The binder covers a largely hydrophobic surface, formed by two helices and their neighbouring loops, with an aspartate at one edge. This surface belongs to an HTH_17 DNA-binding protein from Gemmata, and the binder is a nanobody.

Target sequence: MLTVTEAAEHACVSESLVYAWCADGTLPHTRMGRKGKRGTIRIAVEALDGVLSAFKVGARRSCSEHSENHRKDP

Starting nanobody: QVQLVESGGGSAQPGGSLRLSCAVSGSIELLPEMGWFRQAPGKQRELVARIDVIRNTINYADSVKGRFTISRDNGWNTVYLQSNSLKPEDSAVYYCNVRAYDYTILPSQNYWGQGTQVTVSS

Predicted structure:
């Protein structure tokens, strides 16, 4: 099971996008919470891979491409 | 803009078949769900069939199981509903629906077609 941070790293997206996917039901997840306690999101790797497979061909970027974001110059 | 264009509706006799098509176009980055709904006069719109791309599952309304088949092309440009063994109670306006992400808009949005009439004679 992955945390939101780990899922964002795996998918090469922001944590905000991972939270948005969880909130609108796109990304299956488990809330590890009790009443009056912290609720945390856990994500199975296969669920995350399912989201990645639903991207339109060519719309997804790899983590190595994001790591080289210095291609953009003013 | 995302656009859905349905086709393939019309009239059928009981026991007949129709194939509905929904052409999906526009700015789509991620397409987690696609499906068909229907609405008969005086009734609430109801799910007929849905593909959940994320979970790799298909869900059918009990009333159509074994008679209707949802599918899509490899490019996710067209969603089909093969409707066999039609009954008068299948008469309704059928709507294509997708839940999709535009490259700049969060959260995902639901998009609907204009509907196509299916009429099965009694």
């Amino acid at each position: 099971m992955l945390t939101v941070t780990e899922a964002a790293e795996h998918a090469c997206v922001s944590e905000s996008l991972v939270y948005a996917w969880c909130a609108d039901g796109t990304l299956p997840h488990t809330r590890m919470g009790r009443k009056g306690k912290r609720g945390t999101i856990r994500i199975a790797v296969e669920a995350l891979d399912g989201v990645l497979s639903a991207f339109k061909v060519g719309a997804r970027r790899s983590c190595s491409e994001h790591s080289e974001n210095h291609r953009k110059d003013p | 803009q995302v656009q859905l264009v349905e086709s393939g509706g019309g009239s059928a006799q009981p026991g007949g078949s129709l194939r509905l098509s929904c052409a999906v176009s526009g700015s789509i980055e991620l397409l987690p769900e696609m499906g068909w709904f229907r609405q008969a006069p005086g009734k609430q719109r109801e799910l007929v069939a849905r593909i959940d791309v994320i979970r790799n599952t298909i869900n059918y309304a009990d009333s159509v199981k074994g008679r209707f088949t949802i599918s899509r092309d490899n490019g996710w440009n067209t969603v089909y509903l093969q409707s066999n063994s039609l009954k008068p109670e299948d008469s309704a306006v059928y709507y294509c629906n997708v839940r999709a992400y535009d490259y700049t808009i969060l959260p995902s949005q639901n998009y609907w077609g204009q509907g196509t009439q299916v009429t099965v004679s009694s």

All structures and changes in binding described here are predictions, with no measurement behind them. Numbering runs sequentially along each chain and follows no antibody scheme.

In the binder's CDR1 loop, L30 nestles among target W21, V51, A54 and F55, while E29 and L31 make backbone hydrogen bonds to target K56 and A54. CDR2 lies over target T26, P28, G50, V51 and A54. From CDR3, R99, Y101 and S108 converge on target D24. Each candidate makes replacements in the parent, the best binder so far, and is compared with it.

## Candidate 1

What do L31I in CDR1 and I54V in CDR2 do together? The candidate ranks better and becomes the parent. Position 31 keeps its hydrogen bond to target A54, which uses only backbone atoms. The smaller V54 leaves target T26 and P28 but stays against G50 and V51, and binder W76 gains contact with target V57. A trimmed side chain may seat more easily, though neither replacement is tested alone.

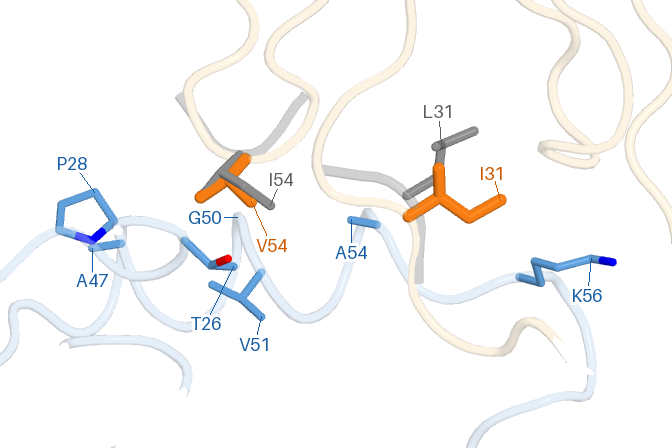
I54V and L31I, with old side chains gray, new ones orange, and target T26, P28, G50, V51 and A54 blue. Only one of the repeated predictions is pictured each time, with dashes for its possible hydrogen bonds; the discussion ignores those that don't recur across predictions.

## Candidate 2

How does V53I in CDR2 fare with Y101F and P107R in CDR3? It ranks far worse, so the parent stays. In the parent, V53 rests on target A54, Y101 hydrogen-bonds to target D24 and T26, and P107 grazes that aspartate. The candidate cannot be placed reliably on the target, so its contacts are unknown.

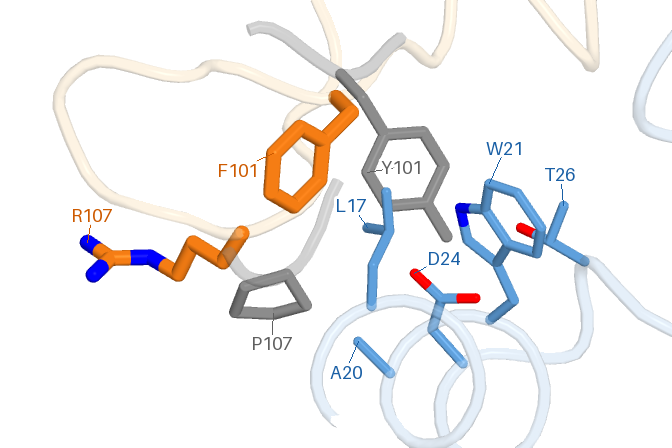
Y101F and P107R, overlaid on the parent's pose, near target W21, D24 and T26.

## Candidate 3

What follows from an aromatic ring in each loop, through L30F, R55W and L106F? The result ranks far worse and has no dependable structure. The parent's L30 fills the hydrophobic patch around target W21, R55 hydrogen-bonds to the backbone of target G25, and L106 meets target L17. The rings may be too bulky, but their separate effects are unknown.

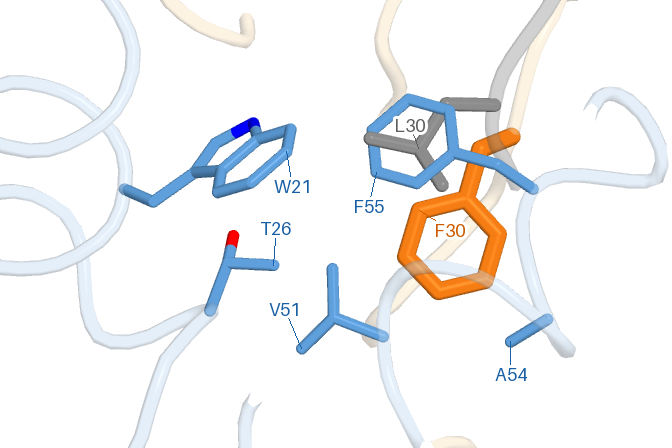
L30F among target W21, T26, V51, A54 and F55.

## Candidate 4

And V53I with only Y101F? The ranking is about the same, and the parent is kept. I53 still touches target A54. Lacking a hydroxyl, F101 loses the hydrogen bonds to target D24 and T26, yet stays against L17, W21 and T26. Binder E29 gains a salt bridge to target R61, while binder W76 leaves target V57. Candidate 2 differs only by P107R, which is therefore costly in this setting.

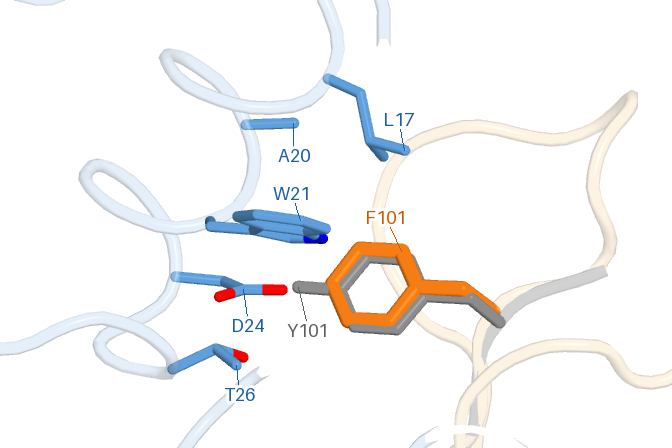
Y101F beside target L17, W21, D24 and T26.

## Candidate 5

What if Y101F comes with P32I and E33Y in CDR1? This combination ranks far worse, and its placement is uncertain. In the parent, P32 lies against target T26 and E33 has no lasting contact. Since candidate 4 tolerates F101, suspicion falls on the CDR1 pair. Proline restricts the backbone and may hold this loop in shape.

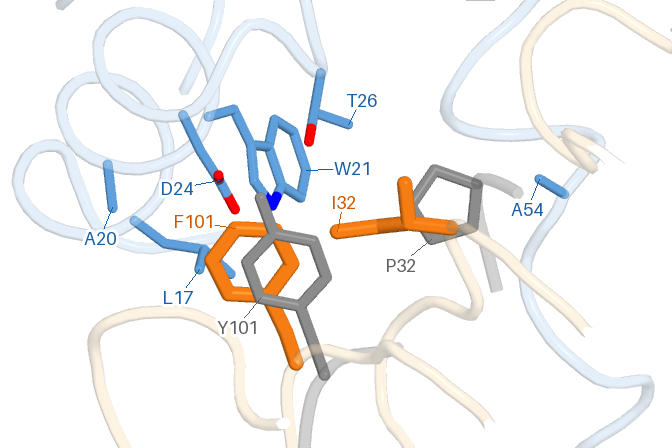
Y101F and P32I with target W21, D24, T26 and A54.

## Candidate 6

Where do I28L, V53I and Y103F, one in each loop, leave the design? It ranks better, and all three carry forward. Y103 only brushes target A59, whereas F103 settles against target L17 and F55, hydrophobic partners suited to a ring without a hydroxyl. I53 stays on target A54, position 28 loosens its contact with target K56, and binder W76 leaves target V57. The new ring contacts plausibly explain the gain, though Y103F is not isolated.

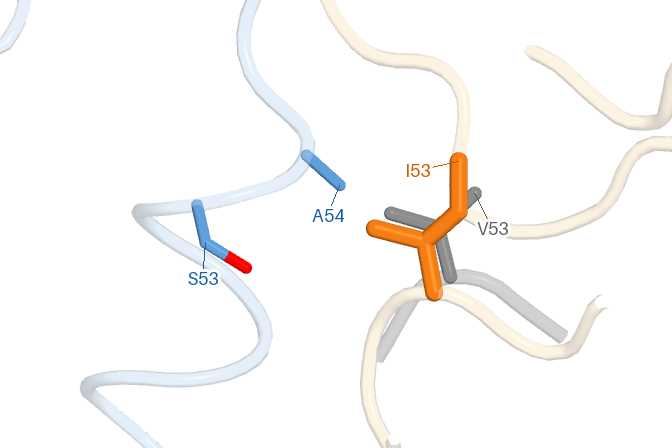
V53I next to target S53 and A54.

## Candidate 7

How does this parent respond to Y101F and P107R? The pair ranks far worse, with no trustworthy pose. The replacements remove the hydroxyl that bonds to target D24 and T26, and a proline that now rests on that aspartate. Putting an arginine near an acidic residue evidently does not ensure a favourable pairing.

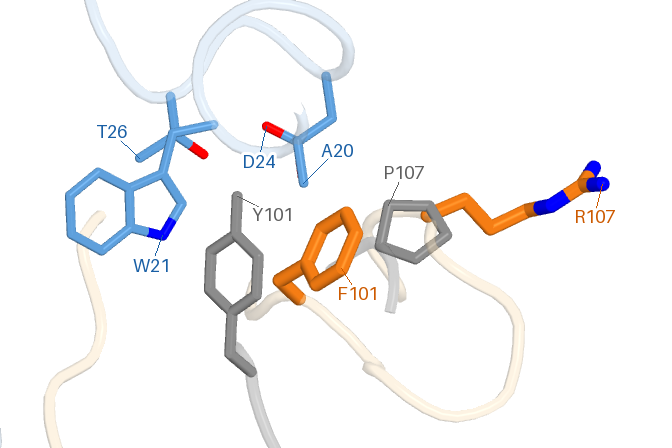
Y101F and P107R on the parent's pose, beside target A20, W21, D24 and T26.

## Candidate 8

What comes of combining L28I, P32I and Y101F? The candidate ranks far worse, and its contacts cannot be read. The parent's L28 only skims target K56, and both I28 and F101 appear in earlier well-placed designs. That points, by inference, to the loss of P32 from its place against target T26.

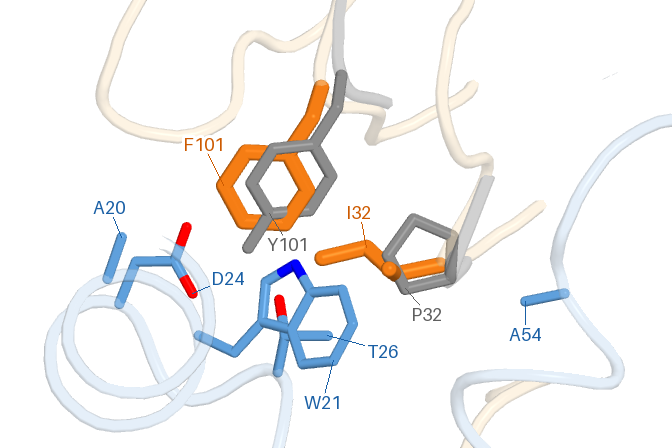
Y101F and P32I, superimposed on the parent's pose, with target W21, D24, T26 and A54.

## Candidate 9

How do two leucines, P32L and I53L, compare with the parent? They rank far worse, and no reliable complex emerges. The original residues touch target T26 and A54, respectively. Both positions remain hydrophobic, so shape or backbone preference probably matters here.

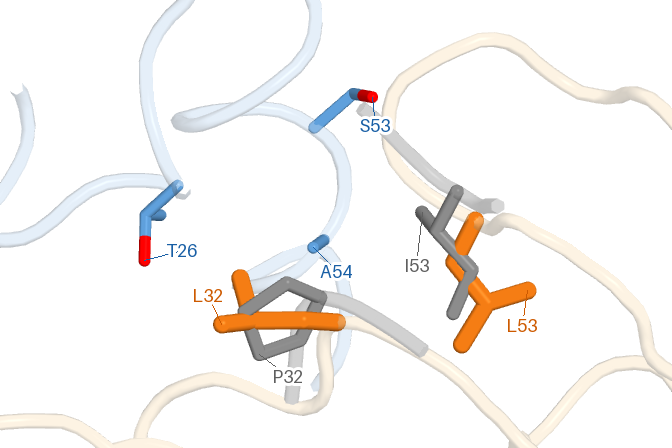
I53L and P32L near target T26, S53 and A54.

## Candidate 10

What happens with P32I, V54I and R55G? This design ranks far worse and lacks a settled pose. I54 merely restores the starting residue over target G50 and V51. The likelier costs are losing the proline beside target T26 and exchanging the arginine, which lies along target P28, for flexible glycine.

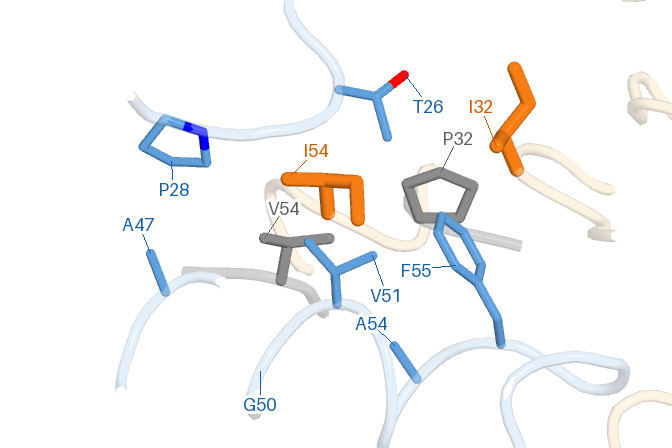
V54I and P32I with target T26, P28, G50 and V51.

## Candidate 11

What is the effect of E29M in CDR1 with Y101L and L106W in CDR3? The candidate ranks worse. M29 keeps the backbone bond to target K56 and touches target F55 instead of A59. W106 shifts from target L17 to A20. L101 hardly reaches target W21 and loses the tyrosine's hydrogen bonds, which, given candidate 4, suggests that the ring matters more than the hydroxyl. Binder V54 gains target P28, but binder R55 and F103 let go of target G25 and F55, respectively.

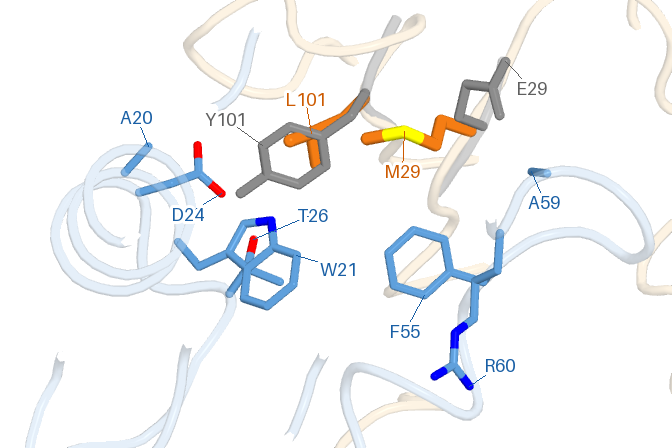
E29M and Y101L with target W21, D24, T26, F55 and A59.

## Candidate 12

How much difference do the aliphatic replacements L28V, L30V and I53L make? Together they rank far worse. V30 retains target A54 and F55 but falls short of W21 and V51, probably leaving the patch underfilled. Binder R55 also loses target P28, and F103 loses target F55. The gains do not compensate: V28 leans on target K56, E29 meets target F55, and the L53 backbone bonds to target S53.

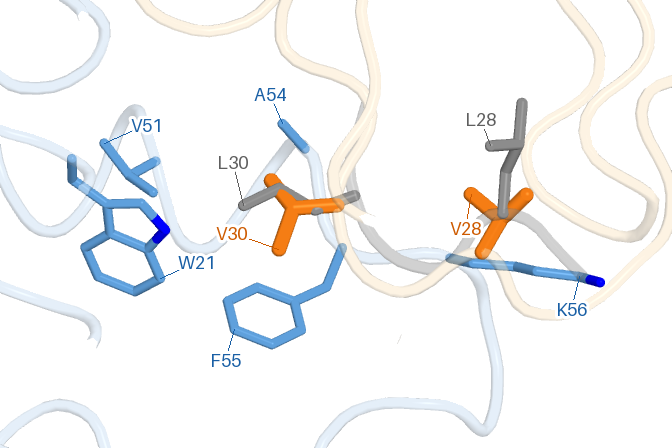
L30V and L28V among target W21, V51, A54, F55 and K56.

## Candidate 13

What about Y101F, T104D and P107R, all in CDR3? This candidate ranks better and becomes the parent. F101 lies against target L17, W21 and D24 without the tyrosine's hydrogen bonds, R107 only grazes target D24, and position 104 has no steady contact before or after. Binder V54 and L106 gain target P28 and A20, while R55 loses its bond to target G25.

Only T104D separates this design from candidate 7, so it makes the difference in this combination. Its contacts do not explain why. The aspartate might offset the arginine's charge or steady the loop.

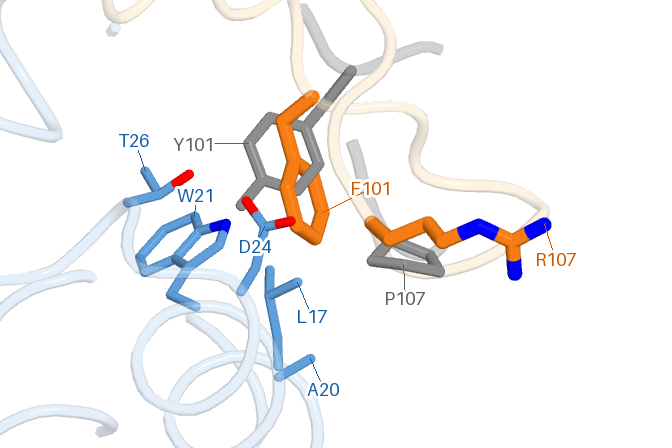
Y101F and P107R beside target L17, A20, W21, D24 and T26.

## Candidate 14

Where do P32F, I53L and S108G lead? The design ranks far worse, with no credible placement. Besides altering residues that touch target T26 and A54, it removes the side chain of S108, a CDR3 residue that hydrogen-bonds to target D24 and T26. Any of the three could contribute.

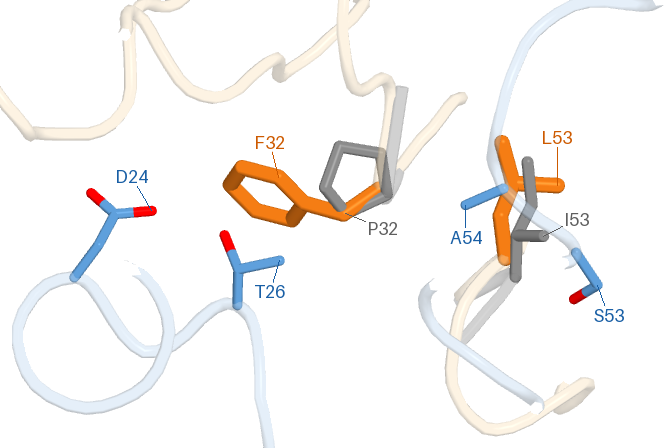
P32F and I53L, laid onto the parent's pose, near target D24, T26, S53 and A54.

## Candidate 15

How does the binder take L28D, P32N and R55W? It ranks far worse, and the new contacts are unresolved. The parent's L28 is marginal to the interface, but P32 and R55 rest on target T26 and P28. A looser CDR1 or an oversized residue in CDR2 could be responsible.

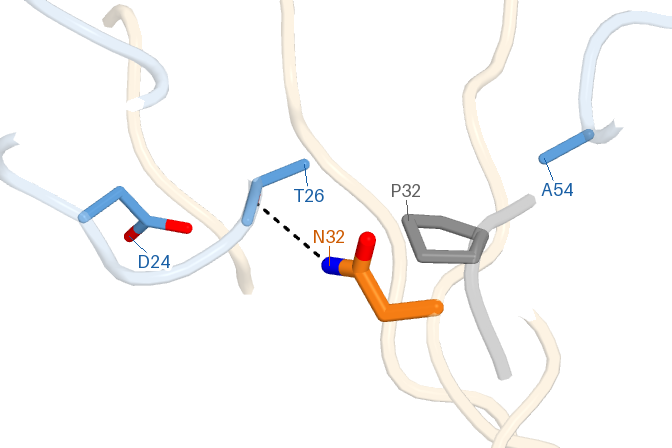
P32N with target D24, T26 and A54.

## Candidate 16

What do G26A in CDR1 and I53T in CDR2 bring? They rank far worse, leaving the pose in doubt. The parent's G26 scarcely meets target K56, but glycine permits backbone angles that alanine resists. Threonine puts a polar group where I53 covers target A54. Either could account for the drop.

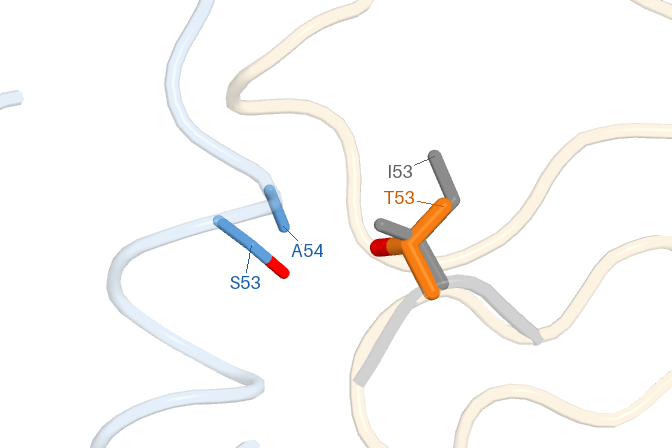
I53T, overlaid on the parent's pose, beside target S53 and A54.

## Candidate 17

How do L28I, L30N and R99F play out? The candidate ranks far worse and cannot be positioned with confidence. Asparagine is a polar substitute for the leucine on the target's hydrophobic patch, and phenylalanine cannot reproduce R99's salt bridge to target D24 or its hydrogen bond to T26. Both mismatches are plausible causes.

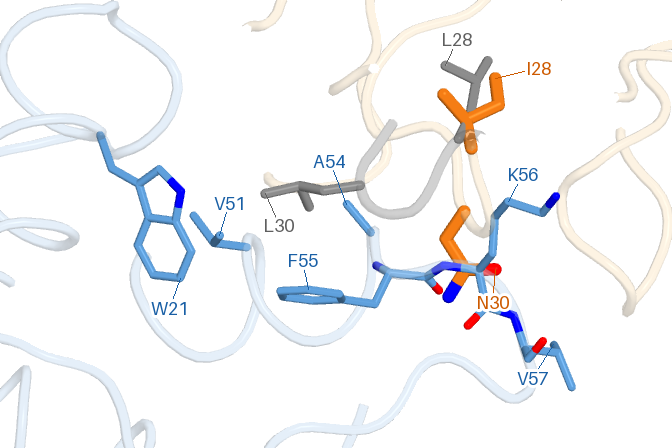
L30N and L28I on the parent's pose, among target W21, V51, A54, F55 and K56.

## The resulting design

The best design is candidate 13: QVQLVESGGGSAQPGGSLRLSCAVSGSLELIPEMGWFRQAPGKQRELVARIDIVRNTINYADSVKGRFTISRDNGWNTVYLQSNSLKPEDSAVYYCNVRAFDFDILRSQNYWGQGTQVTVSS

It carries I28L, L31I, V53I, I54V, Y101F, Y103F, T104D and P107R. It ranks far better than the start, and its interface is predicted with confidence.

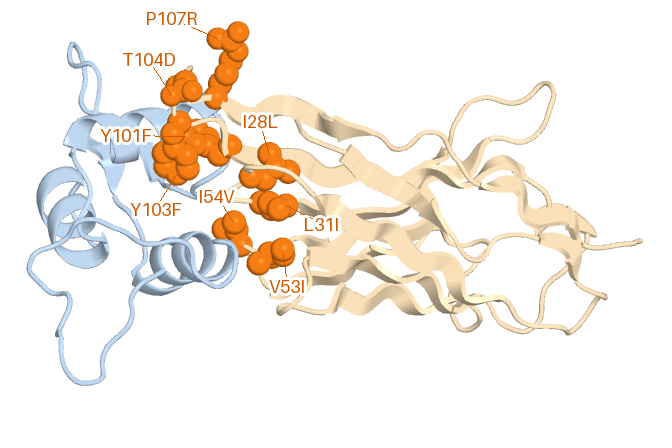
The final complex, with the target pale blue, the binder pale orange, and side chains that differ from the start as orange spheres.

What does this target want from a binder? The predictions favour closely fitted hydrophobic side chains: leucine at binder position 30 against target W21, V51, A54 and F55, and compact branched residues at 53 and 54 over target G50, V51 and A54. They also favour aromatic rings at 101 and 103, covering target L17, W21 and F55. The hydroxyl at 101 appears optional.

The favoured polar anchors are binder R99 and S108, facing target D24 and T26, and the backbone at 29 and 31, paired with target K56 and A54.

The predictions argue against replacing binder P32 or L30, putting leucine or threonine at 53, and dropping the ring at 101, although each is tested only alongside other replacements. They favour arginine at 107 only when aspartate accompanies it at 104.